Student: The target is a phage gp6-like head-tail connector protein: MIDLAKAKLHCRVDHDDEDTLIQAYIDAANEQIQAHLDRKVITTEAERVNENDLVDNKALDAARLLFVAHLYANREATIQATIELPLGYWSLIQPYRNMGV

The starting binder is this nanobody: EVQLVESGGRLVRTGGSLRLSCAASGYTFSVYAMGWFRQAPGKEREVVAAISGSAKLIWYADSVKGRFTISRDNAKNTVYLQMNSLKPEDTAVYYCARIDFFFLLRVSAESADYWGQGTQVTVSS

A model of the two together, with the target as the first chain:
Amino acid sequence: MIDLAKAKLHCRVDHDDEDTLIQAYIDAANEQIQAHLDRKVITTEAERVNENDLVDNKALDAARLLFVAHLYANREATIQATIELPLGYWSLIQPYRNMGV
Amino acid sequence: EVQLVESGGRLVRTGGSLRLSCAASGYTFSVYAMGWFRQAPGKEREVVAAISGSAKLIWYADSVKGRFTISRDNAKNTVYLQMNSLKPEDTAVYYCARIDFFFLLRVSAESADYWGQGTQVTVSS
């Protein structure tokens, strides 16, 4: 998991005026990563409900930072719905994706 | 395979209420954002409301704010649209959709990768 301070540092934001927005981007990153994995991400093994639930890790934190930075860079424009995430993001999450049929 | 099945569309009077349901299967429902879209005859399909997998993030079109409520039950793999204070301009086919790429600033039909067959809502004077 990443916090607001780390996300702001990664995006090079030195003020508090956009804290609510950046937090929403963190929440969106957490939601979107789980969809891309087709897996629920859990904090501890005790939280496991399904066999394929994934315990969080540092590779996912790096992917969260890339995702948040992507949203932040594109926050002011009318954005094409097909804006592609960086290849680094996909490289970080690919090993953890649910390999269902 | 991914399947989305809408239900609950019918004829209602102006000022009435209606609840739509969408049953989802074939994927990890609780991690995907879902949306309700509508299409009136001769018009483009437009987004009505969207909800994130955890329900923490919710978005509404301005035309339905305060009247419509999107919700989900992740235990039942179902997303709902509660429609209150219905107007004739709400008449449309309503579609449930899985949202592949959720932008907080904009949700559009291009954000969706799977669609239901639609359910007709007709609001009479």
């Amino acid at each position: 998991m990443i916090d607001l301070a780390k996300a702001k540092l990664h995006c090079r934001v030195d003020h508090d005026d956009e804290d609510t927005l950046i937090q929403a981007y963190i929440d969106a990153a957490n939601e979107q990563i789980q969809a891309h994995l087709d897996r629920k991400v859990i904090t501890t093994e005790a939280e496991r409900v399904n066999e394929n639930d994934l315990v969080d890790n540092k590779a996912l934190d790096a992917a969260r930072l890339l995702f948040v930075a992507h949203l932040y860079a594109n926050r002011e424009a009318t954005i094409q719905a097909t804006i592609e995430l960086p290849l680094g993001y996909w490289s970080l999450i690919q090993p953890y994706r649910n390999m269902g049929v | 395979e991914v399947q989305l099945v809408e239900s609950g569309g019918r004829l209602v009077r102006t000022g009435g209420s209606l609840r739509l349901s969408c049953a989802a299967s074939g994927y990890t429902f609780s991690v995907y954002a879902m949306g309700w879209f509508r299409q009136a005859p001769g018009k483009e399909r437009e987004v009505v409301a969207a909800i994130s997998g955890s329900a923490k993030l919710i978005w509404y079109a301005d035309s339905v704010k305060g009247r419509f409520t999107i919700s989900r039950d992740n235990a039942k793999n179902t997303v709902y649209l509660q429609m209150n204070s219905l107007k004739p301009e709400d008449t449309a086919v309503y579609y449930c959709a899985r949202i592949d790429f959720f932008f907080l600033l904009r949700v559009s039909a291009e954000s969706a990768d799977y669609w239901g067959q639609g359910t007709q809502v007709t609001v009479s004077s």

How does it sit?

Tutor: Mainly along a target helix and the loop after it. With each chain numbered sequentially, CDR1 meets the target's Q34, A35, D38 and K40. In CDR2, S52, G53 and S54 hydrogen-bond to target E31. The CDR3 backbone bonds to target Q32, while binder F103 rests on target L71 and I83. All structures and effects on binding here are computational judgments of a modelled interface, not measurements.

Student: What does the first step, Y32D+S52E+R106K, do?

Tutor: It is predicted to be damaging, so the start remains the reference, the best design so far, on which each step builds. Binder Y32 bonds to the target's A35 backbone, and R106 grazes target T78 and I79. The variant cannot be placed reliably, but turning S52 into an acid beside target E31 plausibly trades a hydrogen bond for repulsion.

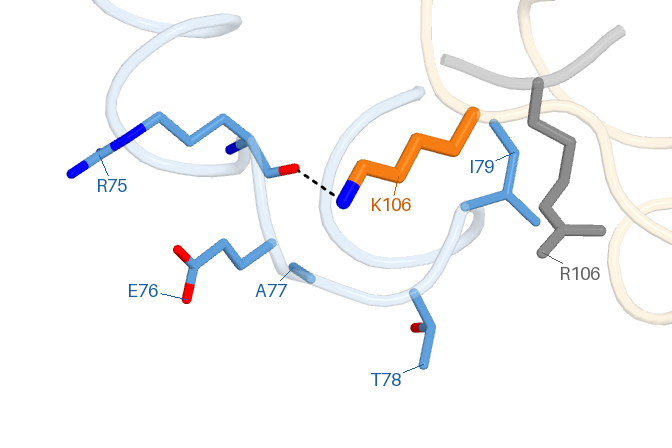
R106K near target A77, T78 and I79, with the old side chain gray, the new one orange and target residues blue. The close-ups each come from a single predicted structure, whose polar contacts are dashed; the text follows the consensus of the predictions, so the two can differ.

Student: And V31T?

Tutor: That mutation is predicted to be damaging. Valine nestles against target Q34, A35 and K40. Threonine is similar in size but polar, which may suit this spot less, though its own contacts are uncertain.

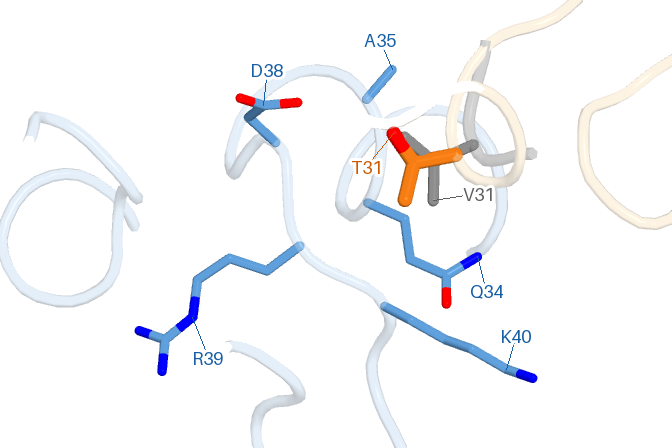
V31T beside target Q34, A35 and K40.

Student: What about V31R?

Tutor: Also damaging in the prediction, with no dependable placement. Arginine would bring a long, positive side chain near target K40, probably disturbing the nonpolar contact that valine supplies.

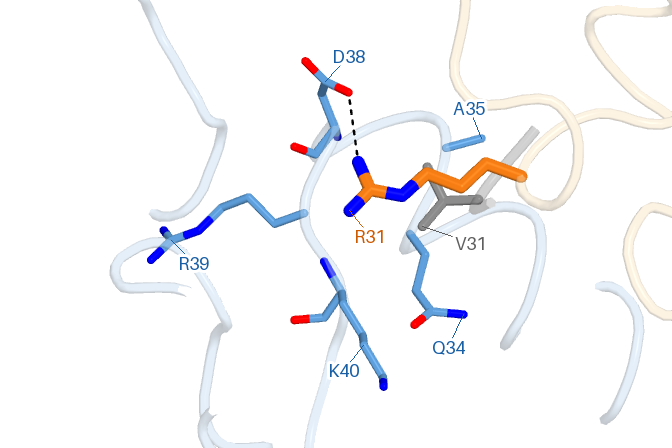
V31R beside target Q34, D38 and K40.

Student: How does F101M+L105D fare?

Tutor: The pair is predicted to be damaging. Binder F101 only brushes target Q32, F67, A81 and I83, and L105 has no lasting partner. With the variant's position unresolved, the contacts don't explain the loss.

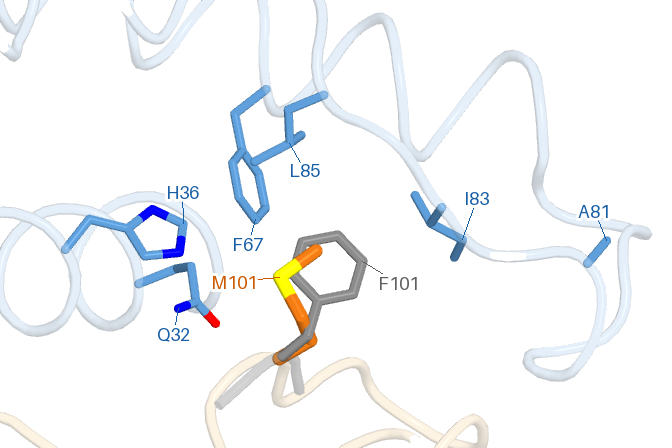
F101M among target Q32, F67, A81 and I83.

Student: What happens with S30D?

Tutor: It is predicted to be advantageous and becomes the reference. Serine hardly reaches target K40, whereas aspartate forms a salt bridge with it. Binder T28 gives up contacts with target D38, so the charge pairing appears to be worth more than those.

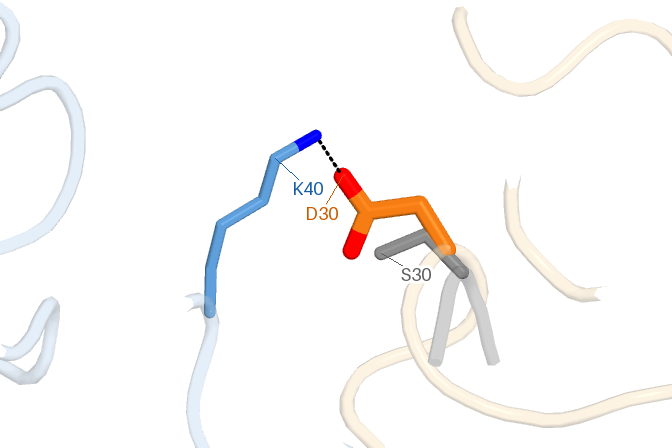
S30D beside target K40.

Student: And D30P+G53A?

Tutor: Severely damaging, by the prediction, and the variant has no trustworthy pose. Proline cannot keep the salt bridge to target K40 and may bend CDR1. Binder G53 bonds to target E31 through its backbone, and this step cannot separate out what alanine does there.

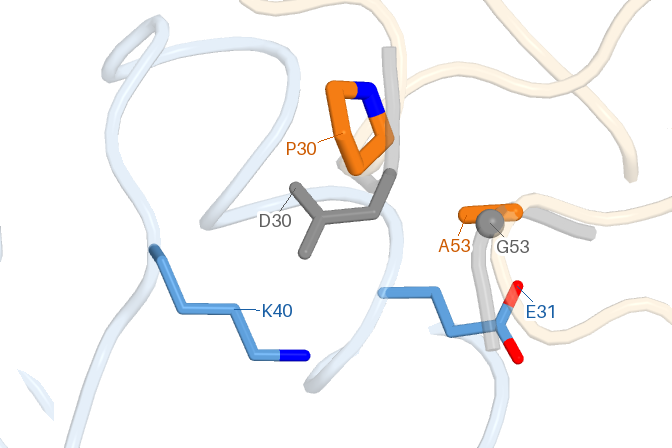
G53A and D30P with target E31 and K40.

Student: What comes of G53R+F101R?

Tutor: This is predicted to be severely damaging too. In the reference, G53 lies against target E31 and F101 against target A81. The new contacts are unknown, but arginine may crowd the CDR2 turn despite the nearby acid, or put charge on a nonpolar patch under CDR3.

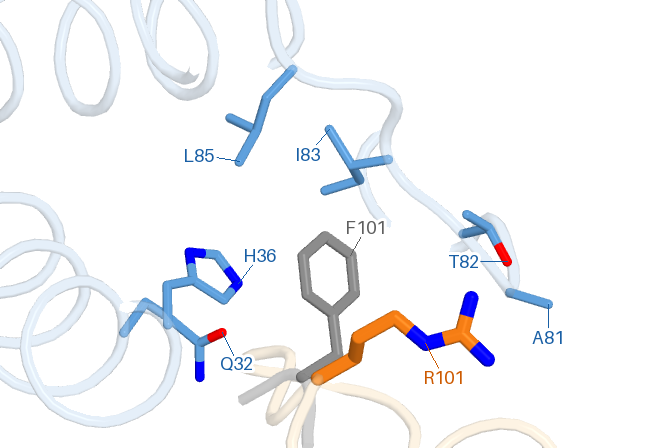
F101R near target H36, A81 and I83.

Student: How about V31I+F101H?

Tutor: It is predicted to be tolerated, with no real change, so the reference stays. Isoleucine keeps target Q34 and K40 and also reaches D38 and R39, while residue 101 of the binder shifts from target A81 to I83. Losses may offset this: binder S52 no longer bonds to target E31, and binder F103 leaves target F67.

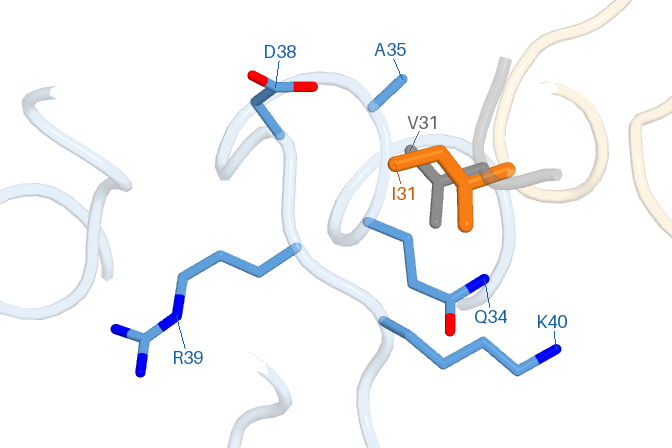
V31I with target Q34, D38, R39 and K40.

Student: What does D100L+F101H+F103Y do?

Tutor: It is predicted to be advantageous, and all three mutations carry forward. They converge on target H36, which the old side chains did not engage. Leucine leans on it while keeping the backbone bond to target Q32, and both histidine and tyrosine hydrogen-bond to it. Tyrosine also lies against target Q32, F67 and L85. Rings with polar groups seem to suit a histidine bordering a hydrophobic patch, though no single mutation can take the credit.

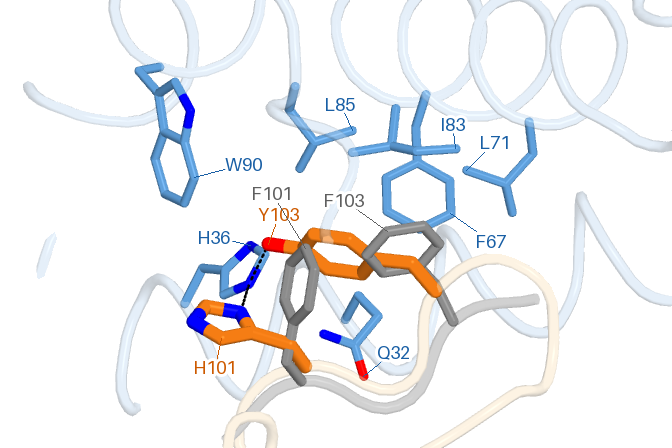
F103Y and F101H among target Q32, H36, F67 and L85.

Student: And S54R+L57M+L105F?

Tutor: The prediction is that it is severely damaging. Arginine keeps the backbone bond to target E31, but loses serine's side-chain bond and sits near the like-charged target K40. Methionine lets go of target A24 and D27, touching A28 and E31, and phenylalanine finds no stable partner. The lost bond and the repulsion are plausible causes.

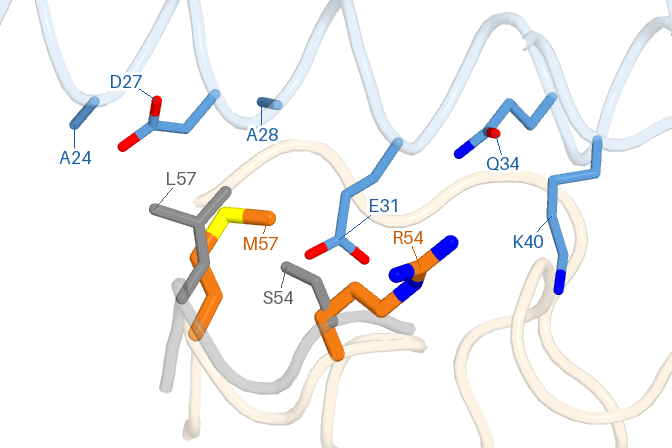
L57M and S54R with target A28, E31 and K40.

Student: What about V31D+S52R+L100W?

Tutor: That set is predicted to be severely damaging, and no reliable arrangement emerges. In the reference, V31 touches target Q34 and K40, S52 touches target E31, and L100 touches target H36. A charge in place of valine, or much more bulk at the other sites, could spoil those fits.

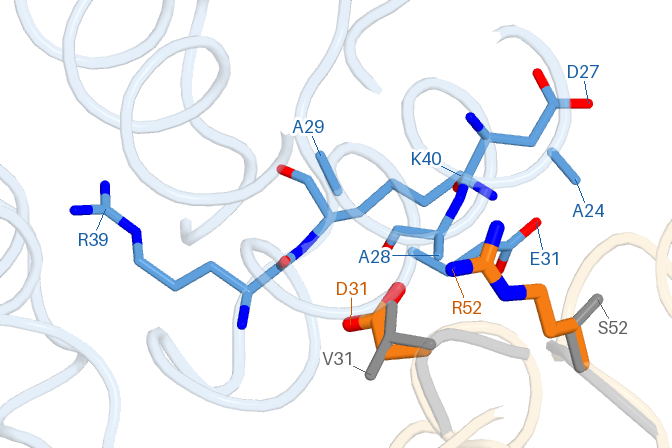
V31D and S52R laid onto the earlier design's pose, near target E31, R39 and K40.

Student: How does Y32M+L104W turn out?

Tutor: It is predicted to be severely damaging. Methionine still covers target A35 but cannot replace tyrosine's hydrogen bond to target D38. Leucine's contact with target L71 disappears, and tryptophan makes no steady one, perhaps because it is too large. Binder Y103 also stops resting on target H36.

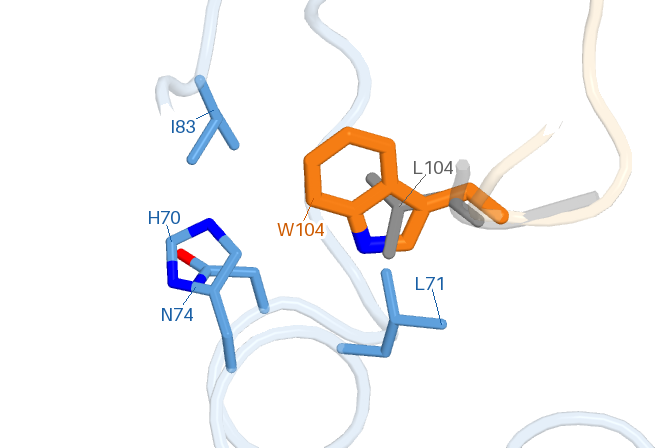
L104W near target H70, L71, N74 and I83.

Student: And V31I+S111D?

Tutor: This pair is predicted to be advantageous and becomes the reference. Isoleucine again adds target D38 and R39 to valine's contacts, and aspartate just skims target T82, where serine had no partner. Elsewhere, binder S52 regains its bond to target E31, and binder L105 meets target I83. V31I was part of a neutral pair earlier, so its own share is unclear.

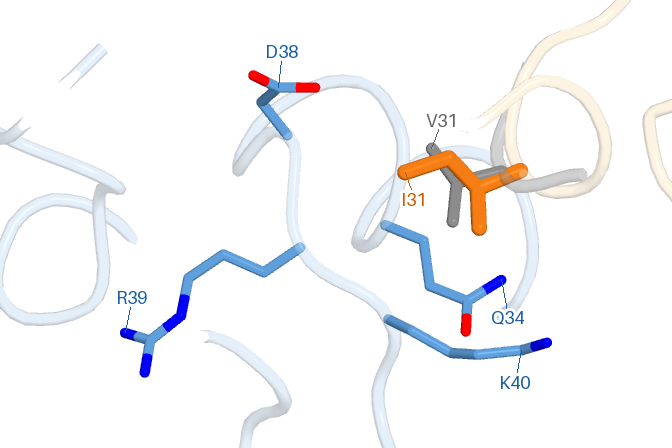
V31I against target Q34, D38, R39 and K40.

Student: What does Y32F+S54N do?

Tutor: It is predicted to be damaging. Phenylalanine stays in contact but lacks tyrosine's hydrogen bonds to target D38 and the A35 backbone. Asparagine retains only the backbone bond to target E31. Each mutation removes a bonding hydroxyl, which suggests that at least one of these groups matters.

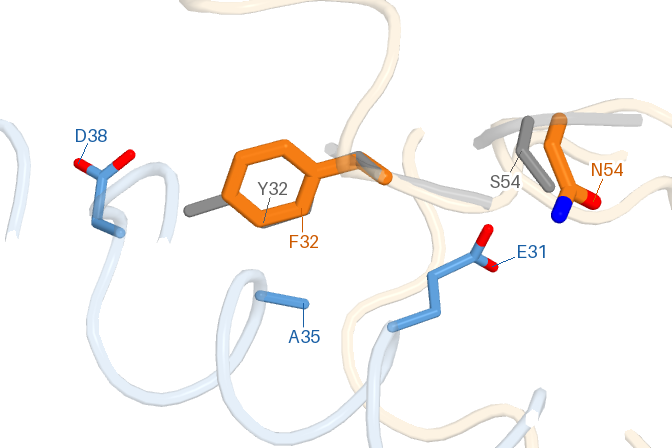
Y32F and S54N with target E31, A35 and D38.

Student: How about G53A+L57F?

Tutor: Advantageous, according to the prediction, so both join the reference. Alanine preserves the backbone bond to target E31, and phenylalanine covers target A24 and D27 while releasing A28. Binder K56 gains a salt bridge to target D27, and binder H101 reaches target Q80 and W90, so the benefit may come from a wider settling of the loops. It also hints that proline was the main trouble in D30P+G53A.

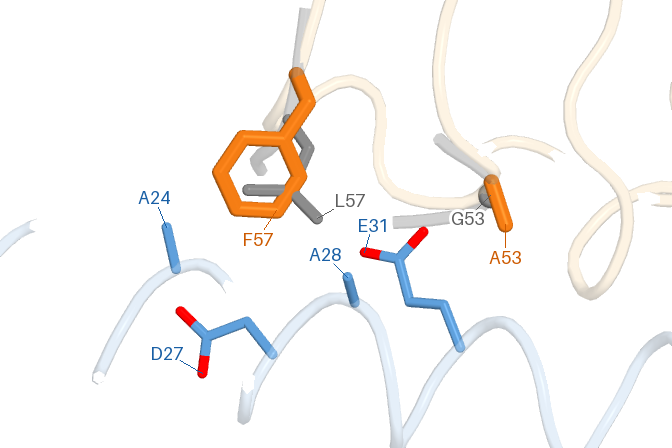
L57F and G53A along target A24, D27, A28 and E31.

Student: What happens with L100F+D111F?

Tutor: The step is predicted to be damaging. Binder F100 keeps leucine's contacts with target H36 and adds a backbone bond to target Q32. However, D111 now hydrogen-bonds to target Q80 in the reference, and phenylalanine offers nothing in its place. Binder H101 also loses its bond to that glutamine, and Y103 eases off target Q32 and H36, possibly through crowding.

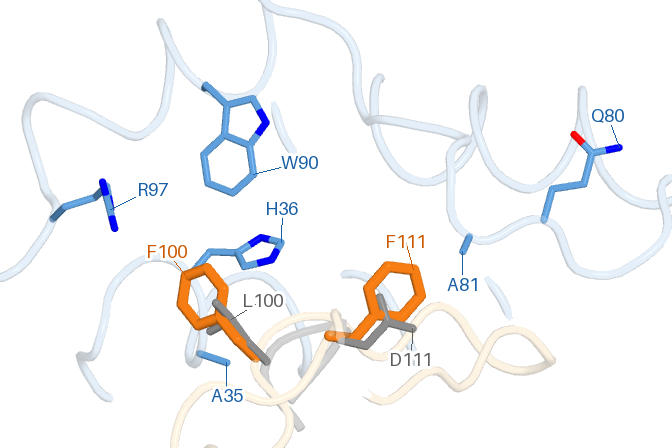
L100F and D111F near target H36, Q80 and W90.

Student: And K56H?

Tutor: It is predicted to be tolerated, leaving the reference unchanged. Lysine's salt bridge to target D27 goes, and histidine makes no persistent contact. That bridge therefore seems to contribute little, as is common for charge pairs exposed to water.

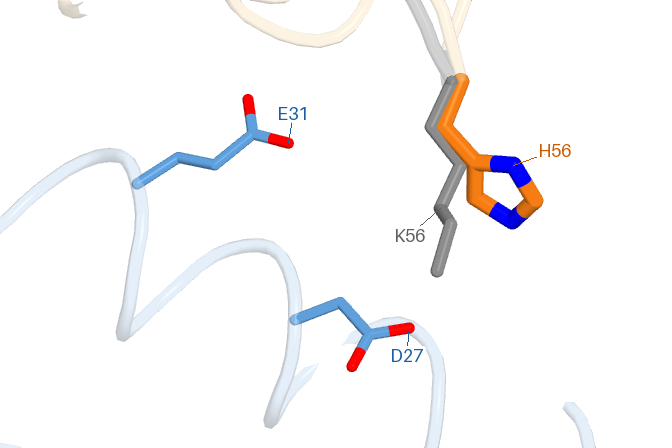
K56H near target D27 and E31.

Student: Which design comes out best overall?

Tutor: The one carrying S30D+V31I+G53A+L57F+D100L+F101H+F103Y+S111D. It is predicted to be far better than the start, with a confidently modelled interface.

Its sequence is: EVQLVESGGRLVRTGGSLRLSCAASGYTFDIYAMGWFRQAPGKEREVVAAISASAKFIWYADSVKGRFTISRDNAKNTVYLQMNSLKPEDTAVYYCARILHFYLLRVSAEDADYWGQGTQVTVSS

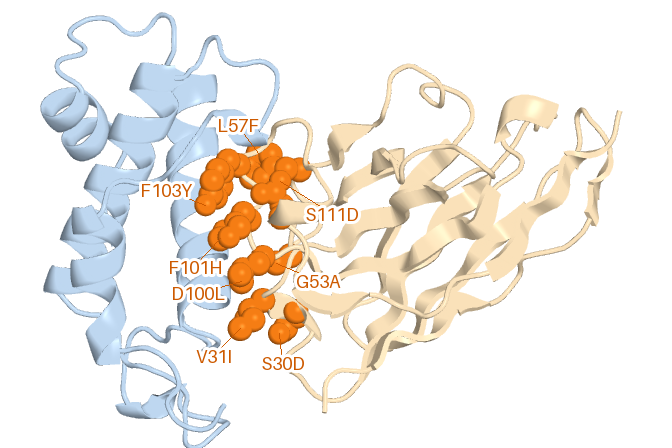
The final complex, with the target pale blue, the binder pale orange and side chains that differ from the start as orange spheres.

Student: So what does this target want from a binder?

Tutor: In CDR1, the predictions favor aspartate at 30 facing target K40, the only gain traced to a single mutation. They also favor a branched, nonpolar side chain at 31, and tyrosine at 32 to bond with target A35 and D38. In CDR2, they favor small residues at 52 to 54 around target E31, including serine at 54, and a hydrophobic residue such as phenylalanine at 57 over target A24 and D27.

In CDR3, the favored combination is L100, H101 and Y103 around target H36, with the tyrosine extending to target F67, L71, I83 and L85. The backbone of binder F102 holds target Q32, while the loop's backbone and D111 bond to target Q80.

The predictions argue against polar or charged residues at binder position 31. They also disfavor proline at 30, long charged side chains at 52 to 54, losing the hydroxyls at 32 and 54, and large aromatics at 100, 104 or 111, although these warnings come from combined mutations and are less certain individually.